# A minibinder on the strands and loops of a putative chemotaxis protein

The binder covers a patch of strands and loops on a putative chemotaxis protein from Coprothermobacter. Isoleucine, leucine, valine and proline side chains make much of this surface hydrophobic, with asparagines and a few charged residues alongside them.

The target, possibly one domain of the full protein: MEEYVVFTLGDRKYAIALSNVVEILLPGSVYPIPNSAANVLGLTNIRGNILPVLDIKPLLGERENSSSELRRHVWIRSGNEDIVIVVDKVDGIKRVSEEDVAQPPEDLTVGKRIKKVILANNDLILVVDPLDLVG

The starting design, a helical minibinder of 69 residues: DERVRVRLIRVALSIGPPESGAESLDRVLRFFRGYIKTDADADAFARTVAEALGKEELFRRYLEARRRQ

Modelled complex:
């Protein structure tokens, strides 16, 4: 049994292992850095910690939505790297047994970054490896 | 050179022992390695960090150190 944070980007559900999530926050101020990469929205300050804020929708093949009151910042730690991602909604924490994990269908490829999915009744949840989000 | 620019930012923008602040600055500088290609990139990054911290004096300290280069 492993625990995942499930979140929404566009019209799809995604998951990141709970062990890689430091904190889920209401969106704070984002300070843009001139001439940074397009997917880098800028920097944010969480209790004195300066962290990069990333838009991962292009990486996952998702389109930009209108703003949502449910939008959240998710502080992710993977190895020595900390980032903040912007999600349209945090759907919750899900406990997942290994029999509910499968390989993604071919037609649901997001580049080659999604290597497993979680099968949940009427949902297919795409698991994001946090190492693929840090450069 | 990028290593010099990164070191300058680290030294000038480091503040005593905030909780995890010093480690956070090192991590974010590691993330932006390769994006700080020119002196203008370094100036913009340093200004943005100082602004995010709400500490204008850090950017002035950075500019002072840069002028000694």
């Amino acid at each position: 049994m492993e625990e995942y944070v499930v979140f929404t980007l566009g019209d799809r559900k995604y998951a990141i292992a709970l062990s890689n999530v430091v904190e889920i926050l209401l969106p704070g101020s984002v300070y843009p850095i001139p001439n940074s990469a397009a997917n880098v929205l800028g920097l944010t300050n969480i209790r004195g910690n300066i962290l990069p804020v990333l838009d991962i929708k292009p990486l996952l093949g998702e389109r930009e939505n209108s703003s949502s009151e449910l939008r959240r910042h998710v502080w992710i730690r993977s190895g020595n790297e900390d980032i903040v991602i912007v999600v349209d909604k945090v759907d919750g924490i899900k406990r997942v047994s290994e029999e509910d994990v499968a390989q993604p269908p071919e037609d649901l490829t997001v580049g080659k970054r999604i290597k497993k999915v979680i099968l949940a009744n009427n949902d297919l949840i795409l698991v994001v490896d946090p190492l693929d989000l840090v450069g | 050179d990028e290593r010099v620019r990164v070191r300058l930012i680290r030294v000038a923008l480091s503040i005593g022992p905030p909780e995890s602040g010093a480690e956070s600055l090192d991590r974010v500088l590691r993330f932006f390695r390769g994006y700080i290609k020119t002196d203008a990139d370094a100036d913009a990054f340093a200004r943005t960090v100082a602004e995010a911290l709400g500490k204008e004096e850090l950017f002035r300290r950075y500019l002072e150190a840069r002028r000694r280069q």

Each round applies one or two swaps to the working design, meaning the best design so far. All structures and binding effects here come from computation rather than measurement.

## Helices 2 and 3 across the strands

Round 1 swaps binder Val28 to Tyr, in helix 2. With tyrosine installed, the design is predicted to be an inferior binder. Both side chains rest against target Ile50 and Pro52. Elsewhere, binder Tyr35 gains contact with target Ala37 and binder Asp41 hydrogen-bonds to target Asn35, but binder Ser24 loses its packing against target Asn49. The bulky ring may alter how the helix sits. Val28 stays.

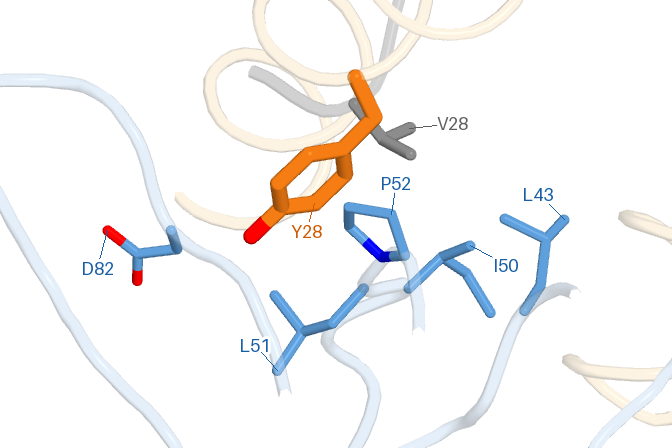
Binder Val28 to Tyr, with the old side chain gray, the new one orange, and target Ile50, Pro52 and their neighbors blue. Here and below, any dashes link polar atoms that lie close in one sampled model; the text goes by what most predictions agree on, which may be fewer bonds.

Round 2 swaps binder Ala52 to Ile, in helix 3. Carrying isoleucine, the binder is expected to attach far less firmly. Alanine lies against target Tyr31 while its backbone hydrogen-bonds to target Asn45, whereas the variant cannot be placed reliably on the target. A backbone this close probably leaves little room for a branched side chain. The swap is dropped.

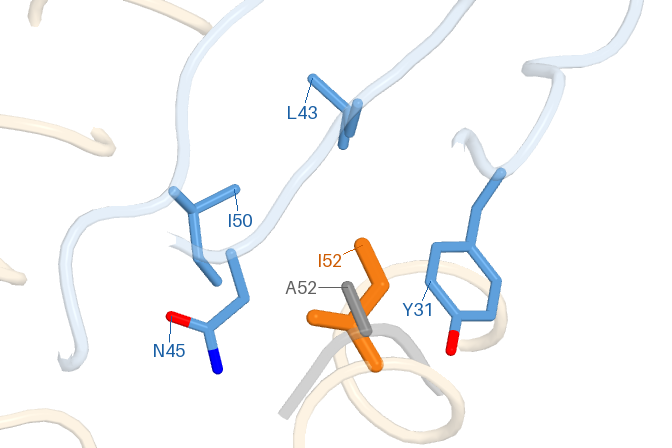
Binder Ala52 to Ile, beside target Tyr31, Leu43, Asn45 and Ile50.

Round 3 swaps binder Glu51 to Asp, also in helix 3. Note that this is expected to leave the complex about as strong as before. Either acid leans on target Tyr31, so glutamate's extra methylene seems unnecessary. The working design keeps Glu51.

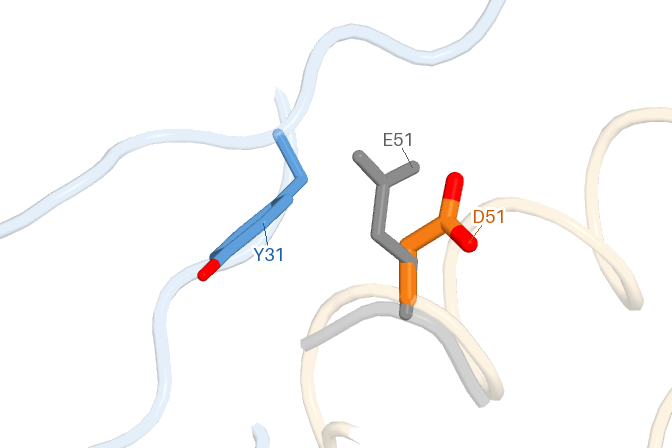
Binder Glu51 to Asp, beside target Tyr31.

Round 4 swaps binder Gly21 to Gln in helix 2 and Glu56 to Pro in helix 4. What the pair does to predicted binding is weaken it greatly. Gly21 only grazes target Gly48, Glu56 has no lasting target contact, and the variant finds no dependable binding position. Proline lacks the backbone NH that helices use for hydrogen bonding, and glutamine might crowd the target's loop, but their effects cannot be separated. Neither is kept.

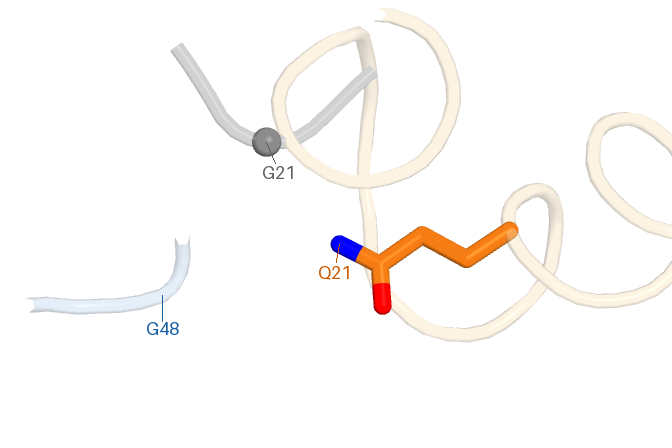
Binder Gly21 to Gln near target Gly48, with the variant laid onto the earlier design's pose.

Round 5 swaps binder Phe31 to Ser in helix 2 and Val49 to Phe in helix 3. This variant is predicted to bind far less avidly than the working design. Phe31 covers target Pro52, Leu54 and Ile83, while Val49 brushes target Leu43 and Ile50. The variant's placement is uncertain. Serine may leave hydrophobic surface bare, the new ring may not fit, or both. Both swaps are discarded.

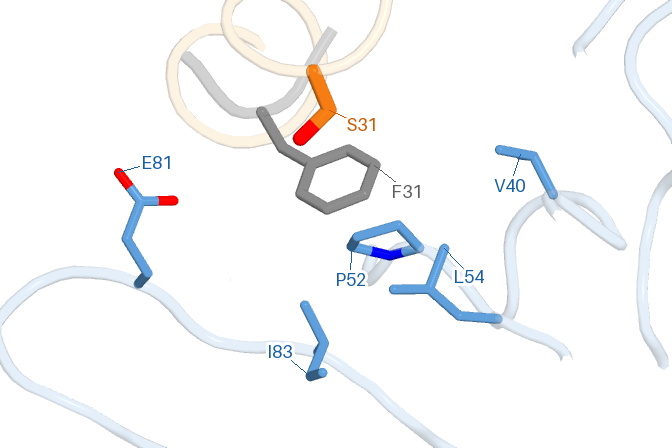
Binder Phe31 to Ser, facing target Val40, Pro52, Leu54 and Ile83.

Round 6 swaps binder Ala52 to Asn. The computed affinity trails that of the working design by a wide margin. Alanine's fit against target Tyr31 and Asn45 again gives way to an uncertain placement. Since a polar and a hydrophobic replacement both fail, size is the likely problem. Ala52 remains.

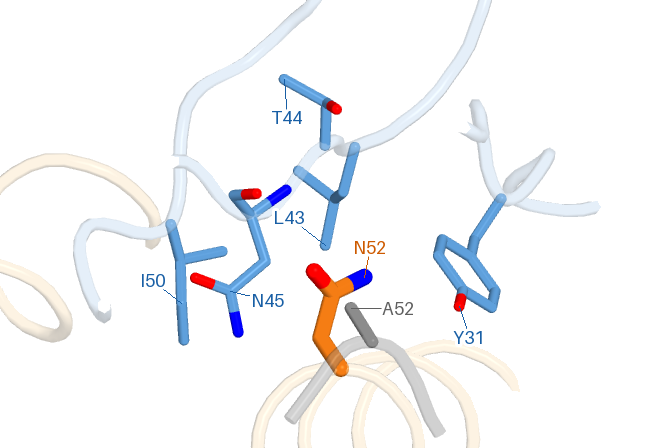
Binder Ala52 to Asn, among target Tyr31, Leu43, Asn45 and Ile50.

## Along helix 2

Round 7 swaps binder Val28 to Ala. With alanine installed, the design is predicted to be a superior binder. Position 28 still meets target Ile50 but gives up target Pro52, and binder Phe31 now reaches target Val40. Together with the tyrosine result, this suggests that a small side chain lets the helix settle better. Ala28 enters the working design.

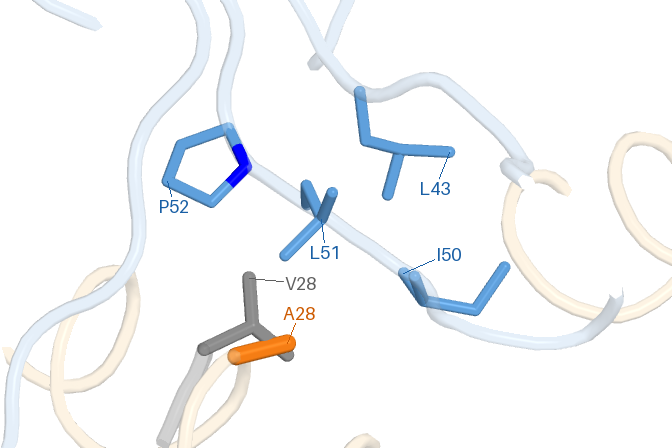
Binder Val28 to Ala, beside target Leu43, Ile50, Leu51 and Pro52.

Round 8 swaps binder Arg30 to Tyr. Carrying this swap, the binder is expected to attach less firmly. Arginine hydrogen-bonds to the backbone of target Asn80, whereas tyrosine merely skims target Glu81. Binder Arg27 also loses its packing against target Asp82. A flexible, positive side chain probably suits this acidic edge better than a rigid ring. Arg30 is retained.

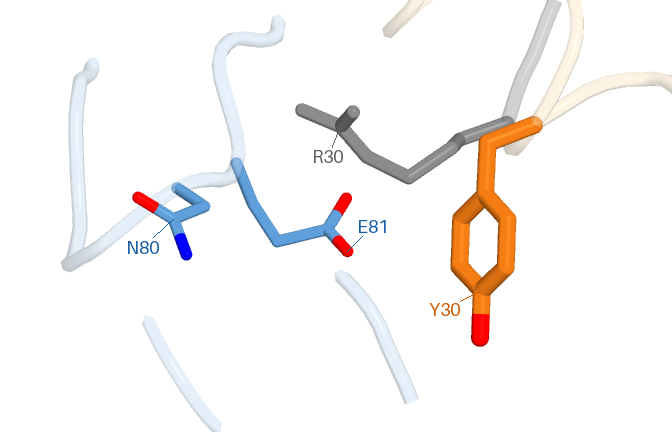
Binder Arg30 to Tyr, near target Asn80 and Glu81.

Round 9 swaps binder Tyr35 to Arg. This is expected to weaken the complex. The ring lies along target Ser36 and Ala37, but arginine finds no steady partner, perhaps because these small, neutral residues offer its charge little. Tyr35 stays.

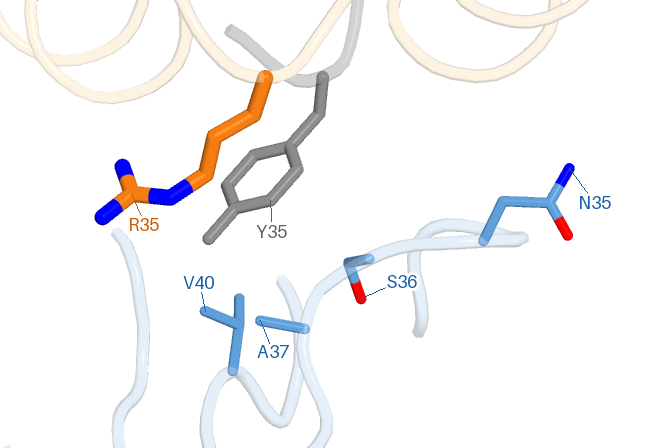
Binder Tyr35 to Arg, by target Asn35, Ser36, Ala37 and Val40.

Round 10 swaps binder Phe31 to Val. The modelled effect is to weaken binding. Phenylalanine spans target Val40, Pro52 and Leu54, of which valine reaches only Pro52. Binder Phe32 picks up target Gly42 and binder Phe45 picks up target Leu43, without making up the loss. The position appears to need reach as well as hydrophobicity, and Phe31 is kept.

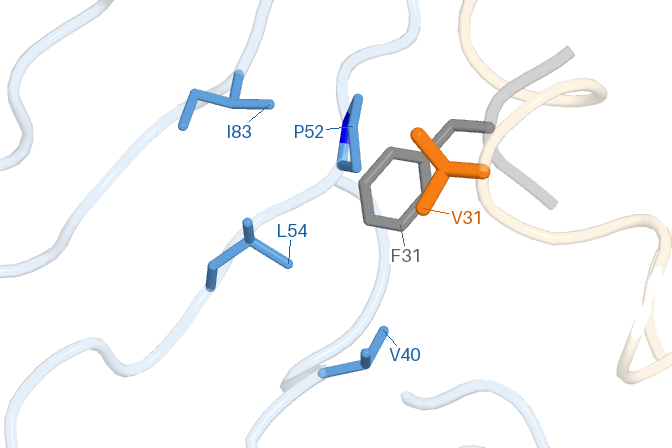
Binder Phe31 to Val, facing target Val40, Pro52, Leu54 and Ile83.

## The target's loops and the surface between them

Round 11 swaps binder Ser20 to Glu and Gly21 to Thr, early in helix 2. The variant is predicted to bind more avidly than the working design. Neither old residue holds a steady target contact. Now Glu20 lies against target Asn49 and hydrogen-bonds to it, while Thr21 rests on target Gly48 and hydrogen-bonds to its backbone, which glycine leaves accessible. The pair plausibly extends the interface, though neither swap can be credited alone. Both are carried forward.

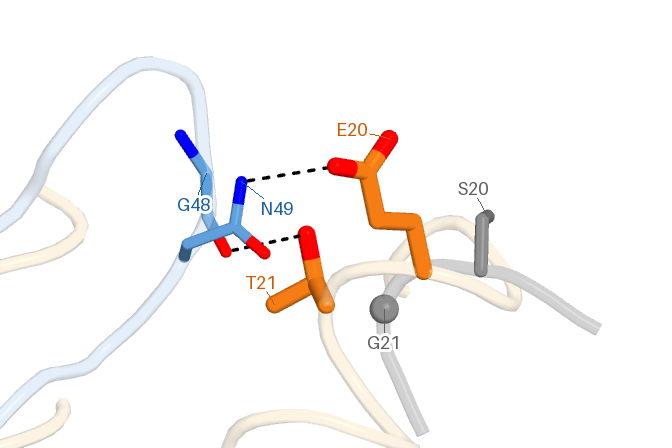
Binder Ser20 to Glu and Gly21 to Thr, beside target Gly48 and Asn49.

Round 12 swaps binder Phe32 to Leu, in helix 2. The predicted affinity falls far short of the working design's. Phenylalanine touches target Ile33, Val40, Leu43 and Pro52, and leucine keeps only Val40 and Pro52. The binder shifts, bringing its Thr21 and Leu25 onto target Ile50 and its Ala28 onto target Leu51. Meanwhile binder Glu20 loses target Asn49, and binder Phe31 loses target Val40. The broad ring seems to set the position of the whole binder, and it stays.

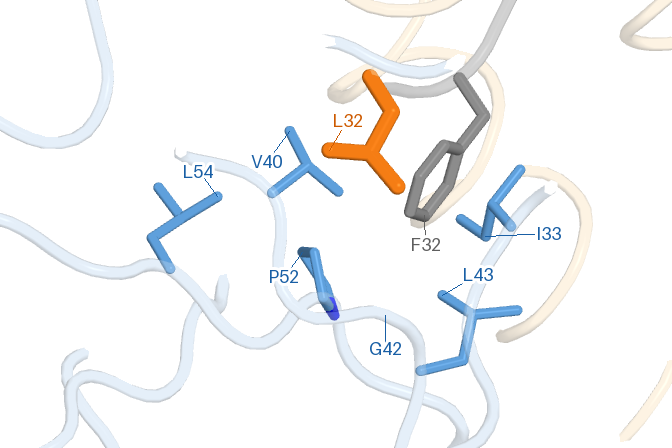
Binder Phe32 to Leu, among target Ile33, Val40, Leu43 and Pro52.

Round 13 swaps binder Asp41 to Glu, in helix 3. With glutamate installed, the design is modelled as a poorer binder. Aspartate's hydrogen bond to target Asn35 becomes a glancing touch. Binder Glu20 loses its hold on target Asn49, and binder Thr21 its hydrogen bond to target Gly48, although binder Arg27 gains packing against target Asp82 and binder Arg30 a salt bridge to target Glu81. The charge is unchanged, so length is the likely cause. Asp41 remains.

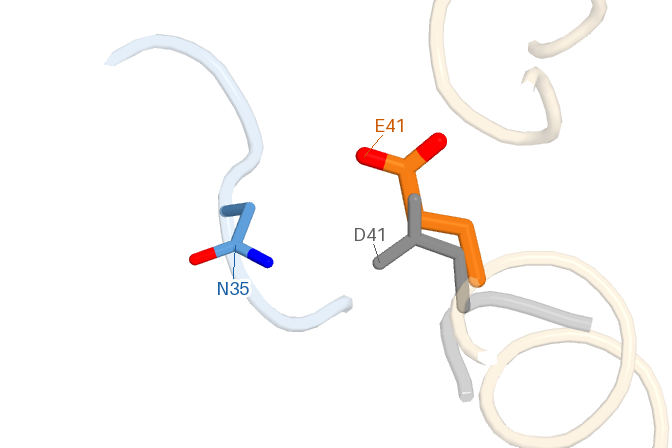
Binder Asp41 to Glu, beside target Asn35.

Round 14 swaps binder Tyr35 to Asn. Carrying asparagine, the binder is expected to attach about as firmly as before. Packing against target Ser36, Ala37 and Val40 is traded for a hydrogen bond to the backbone of target Asn35. Apparently either way of engaging this loop serves, and arginine managed neither. The working design keeps Tyr35.

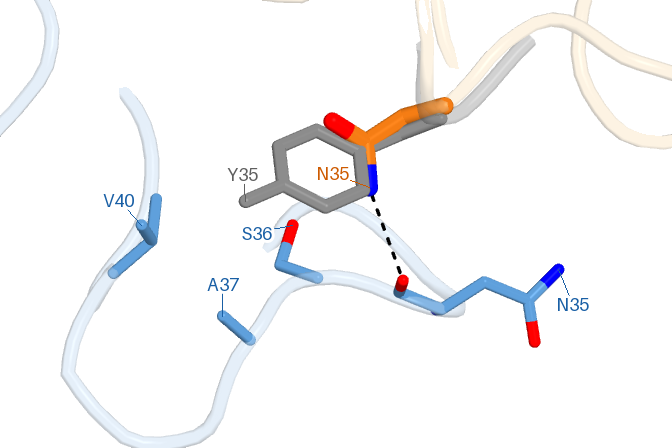
Binder Tyr35 to Asn, by target Asn35, Ser36, Ala37 and Val40.

## On and around the binding face

Round 15 swaps binder Pro17 to Leu, in a loop. Note that this is expected to strengthen the complex. Neither residue makes lasting contact with the target, so the contacts do not explain the gain. Leu17 joins the working design.

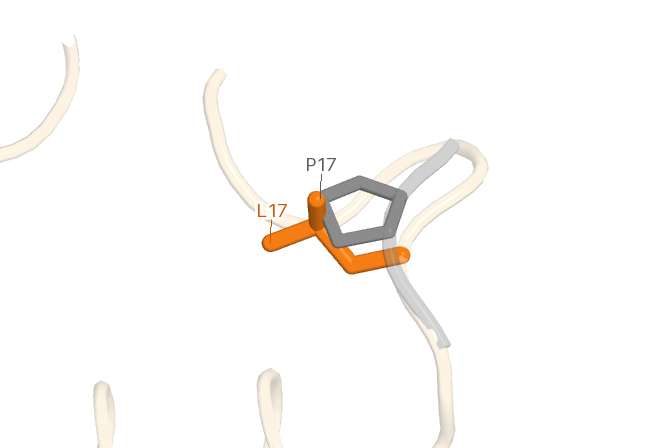
Binder Pro17 to Leu, with no target residue close enough to draw.

Round 16 swaps binder Ala65 to Glu, in helix 4. This leaves computed binding about as it is. Neither side chain engages the target, which probably explains why the added charge is tolerated. Ala65 stays.

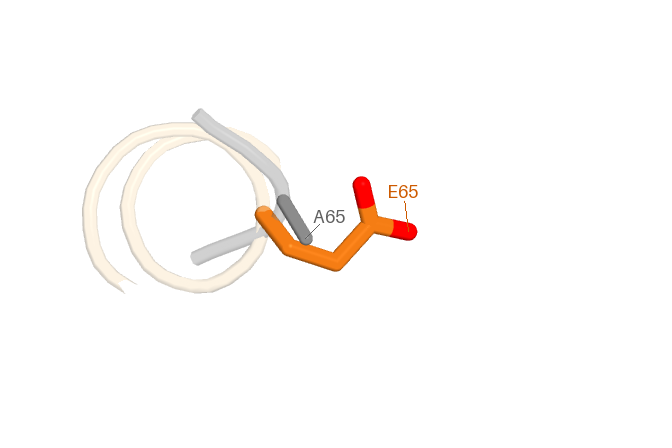
Binder Ala65 to Glu, with no target residue within drawing range.

Round 17 swaps binder Ser24 to Ala and Tyr35 to Gly, both in helix 2. The variant is predicted to bind less avidly than the working design. Alanine still meets target Asn49 but loses serine's packing against target Ile50 and its hydrogen bond to that residue's backbone. Glycine gives up target Ser36 and Ala37, only grazing target Pro34 and Asn35. Binder Glu20, Thr21 and Phe31 also lose contacts, while binder Phe32 gains target Gly42. Either swap, or both, could be responsible, and neither is kept.

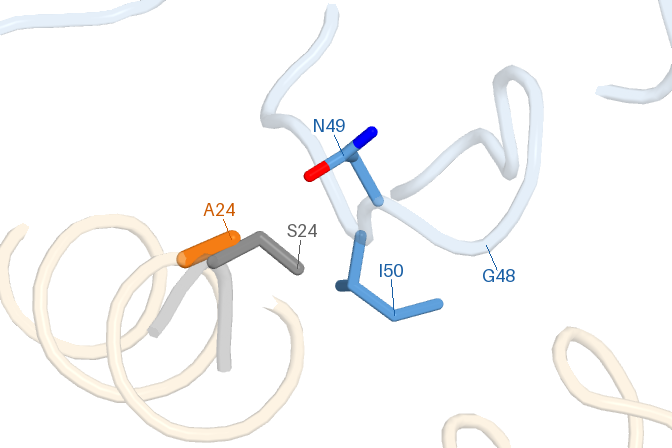
Binder Ser24 to Ala, beside target Gly48, Asn49 and Ile50.

## The whole interface

The best design combines Pro17 to Leu, Ser20 to Glu, Gly21 to Thr and Val28 to Ala. It is predicted to bind far better than the starting design, and its interface is modelled with confidence.

Its sequence: DERVRVRLIRVALSIGLPEETAESLDRALRFFRGYIKTDADADAFARTVAEALGKEELFRRYLEARRRQ

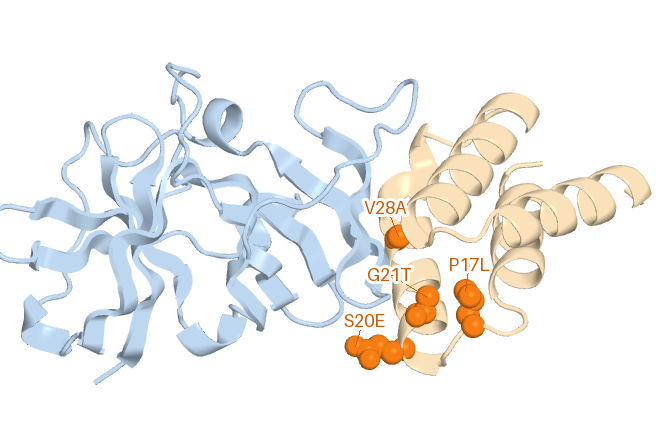
The final complex, with the target pale blue, the binder pale orange and the side chains that differ from the start as orange spheres.

The predictions favor large aromatic side chains at binder positions 31 and 32, covering target Ile33, Val40, Leu43, Pro52 and Leu54. Smaller hydrophobic residues fare worse there, especially at 32. Binder positions 28 and 52 favor alanine, and added bulk is best avoided at both. Binder Ala44, Phe45, Thr48 and Leu53 supply further packing, though no round tests them.

Around this core, the predictions favor well-matched polar groups on the binder: Glu20 and Thr21 together at target Asn49 and Gly48, Arg30 at the backbone of target Asn80, and aspartate rather than glutamate at 41 for target Asn35. Binder Ser24 hydrogen-bonds to target Ile50 and binder Arg27 forms a salt bridge with target Asp82, but neither contribution is isolated. Binder position 35 accepts tyrosine or asparagine and does worse with arginine, while position 51 takes either acid. Off the contact surface, predicted binding favors leucine over proline at binder position 17.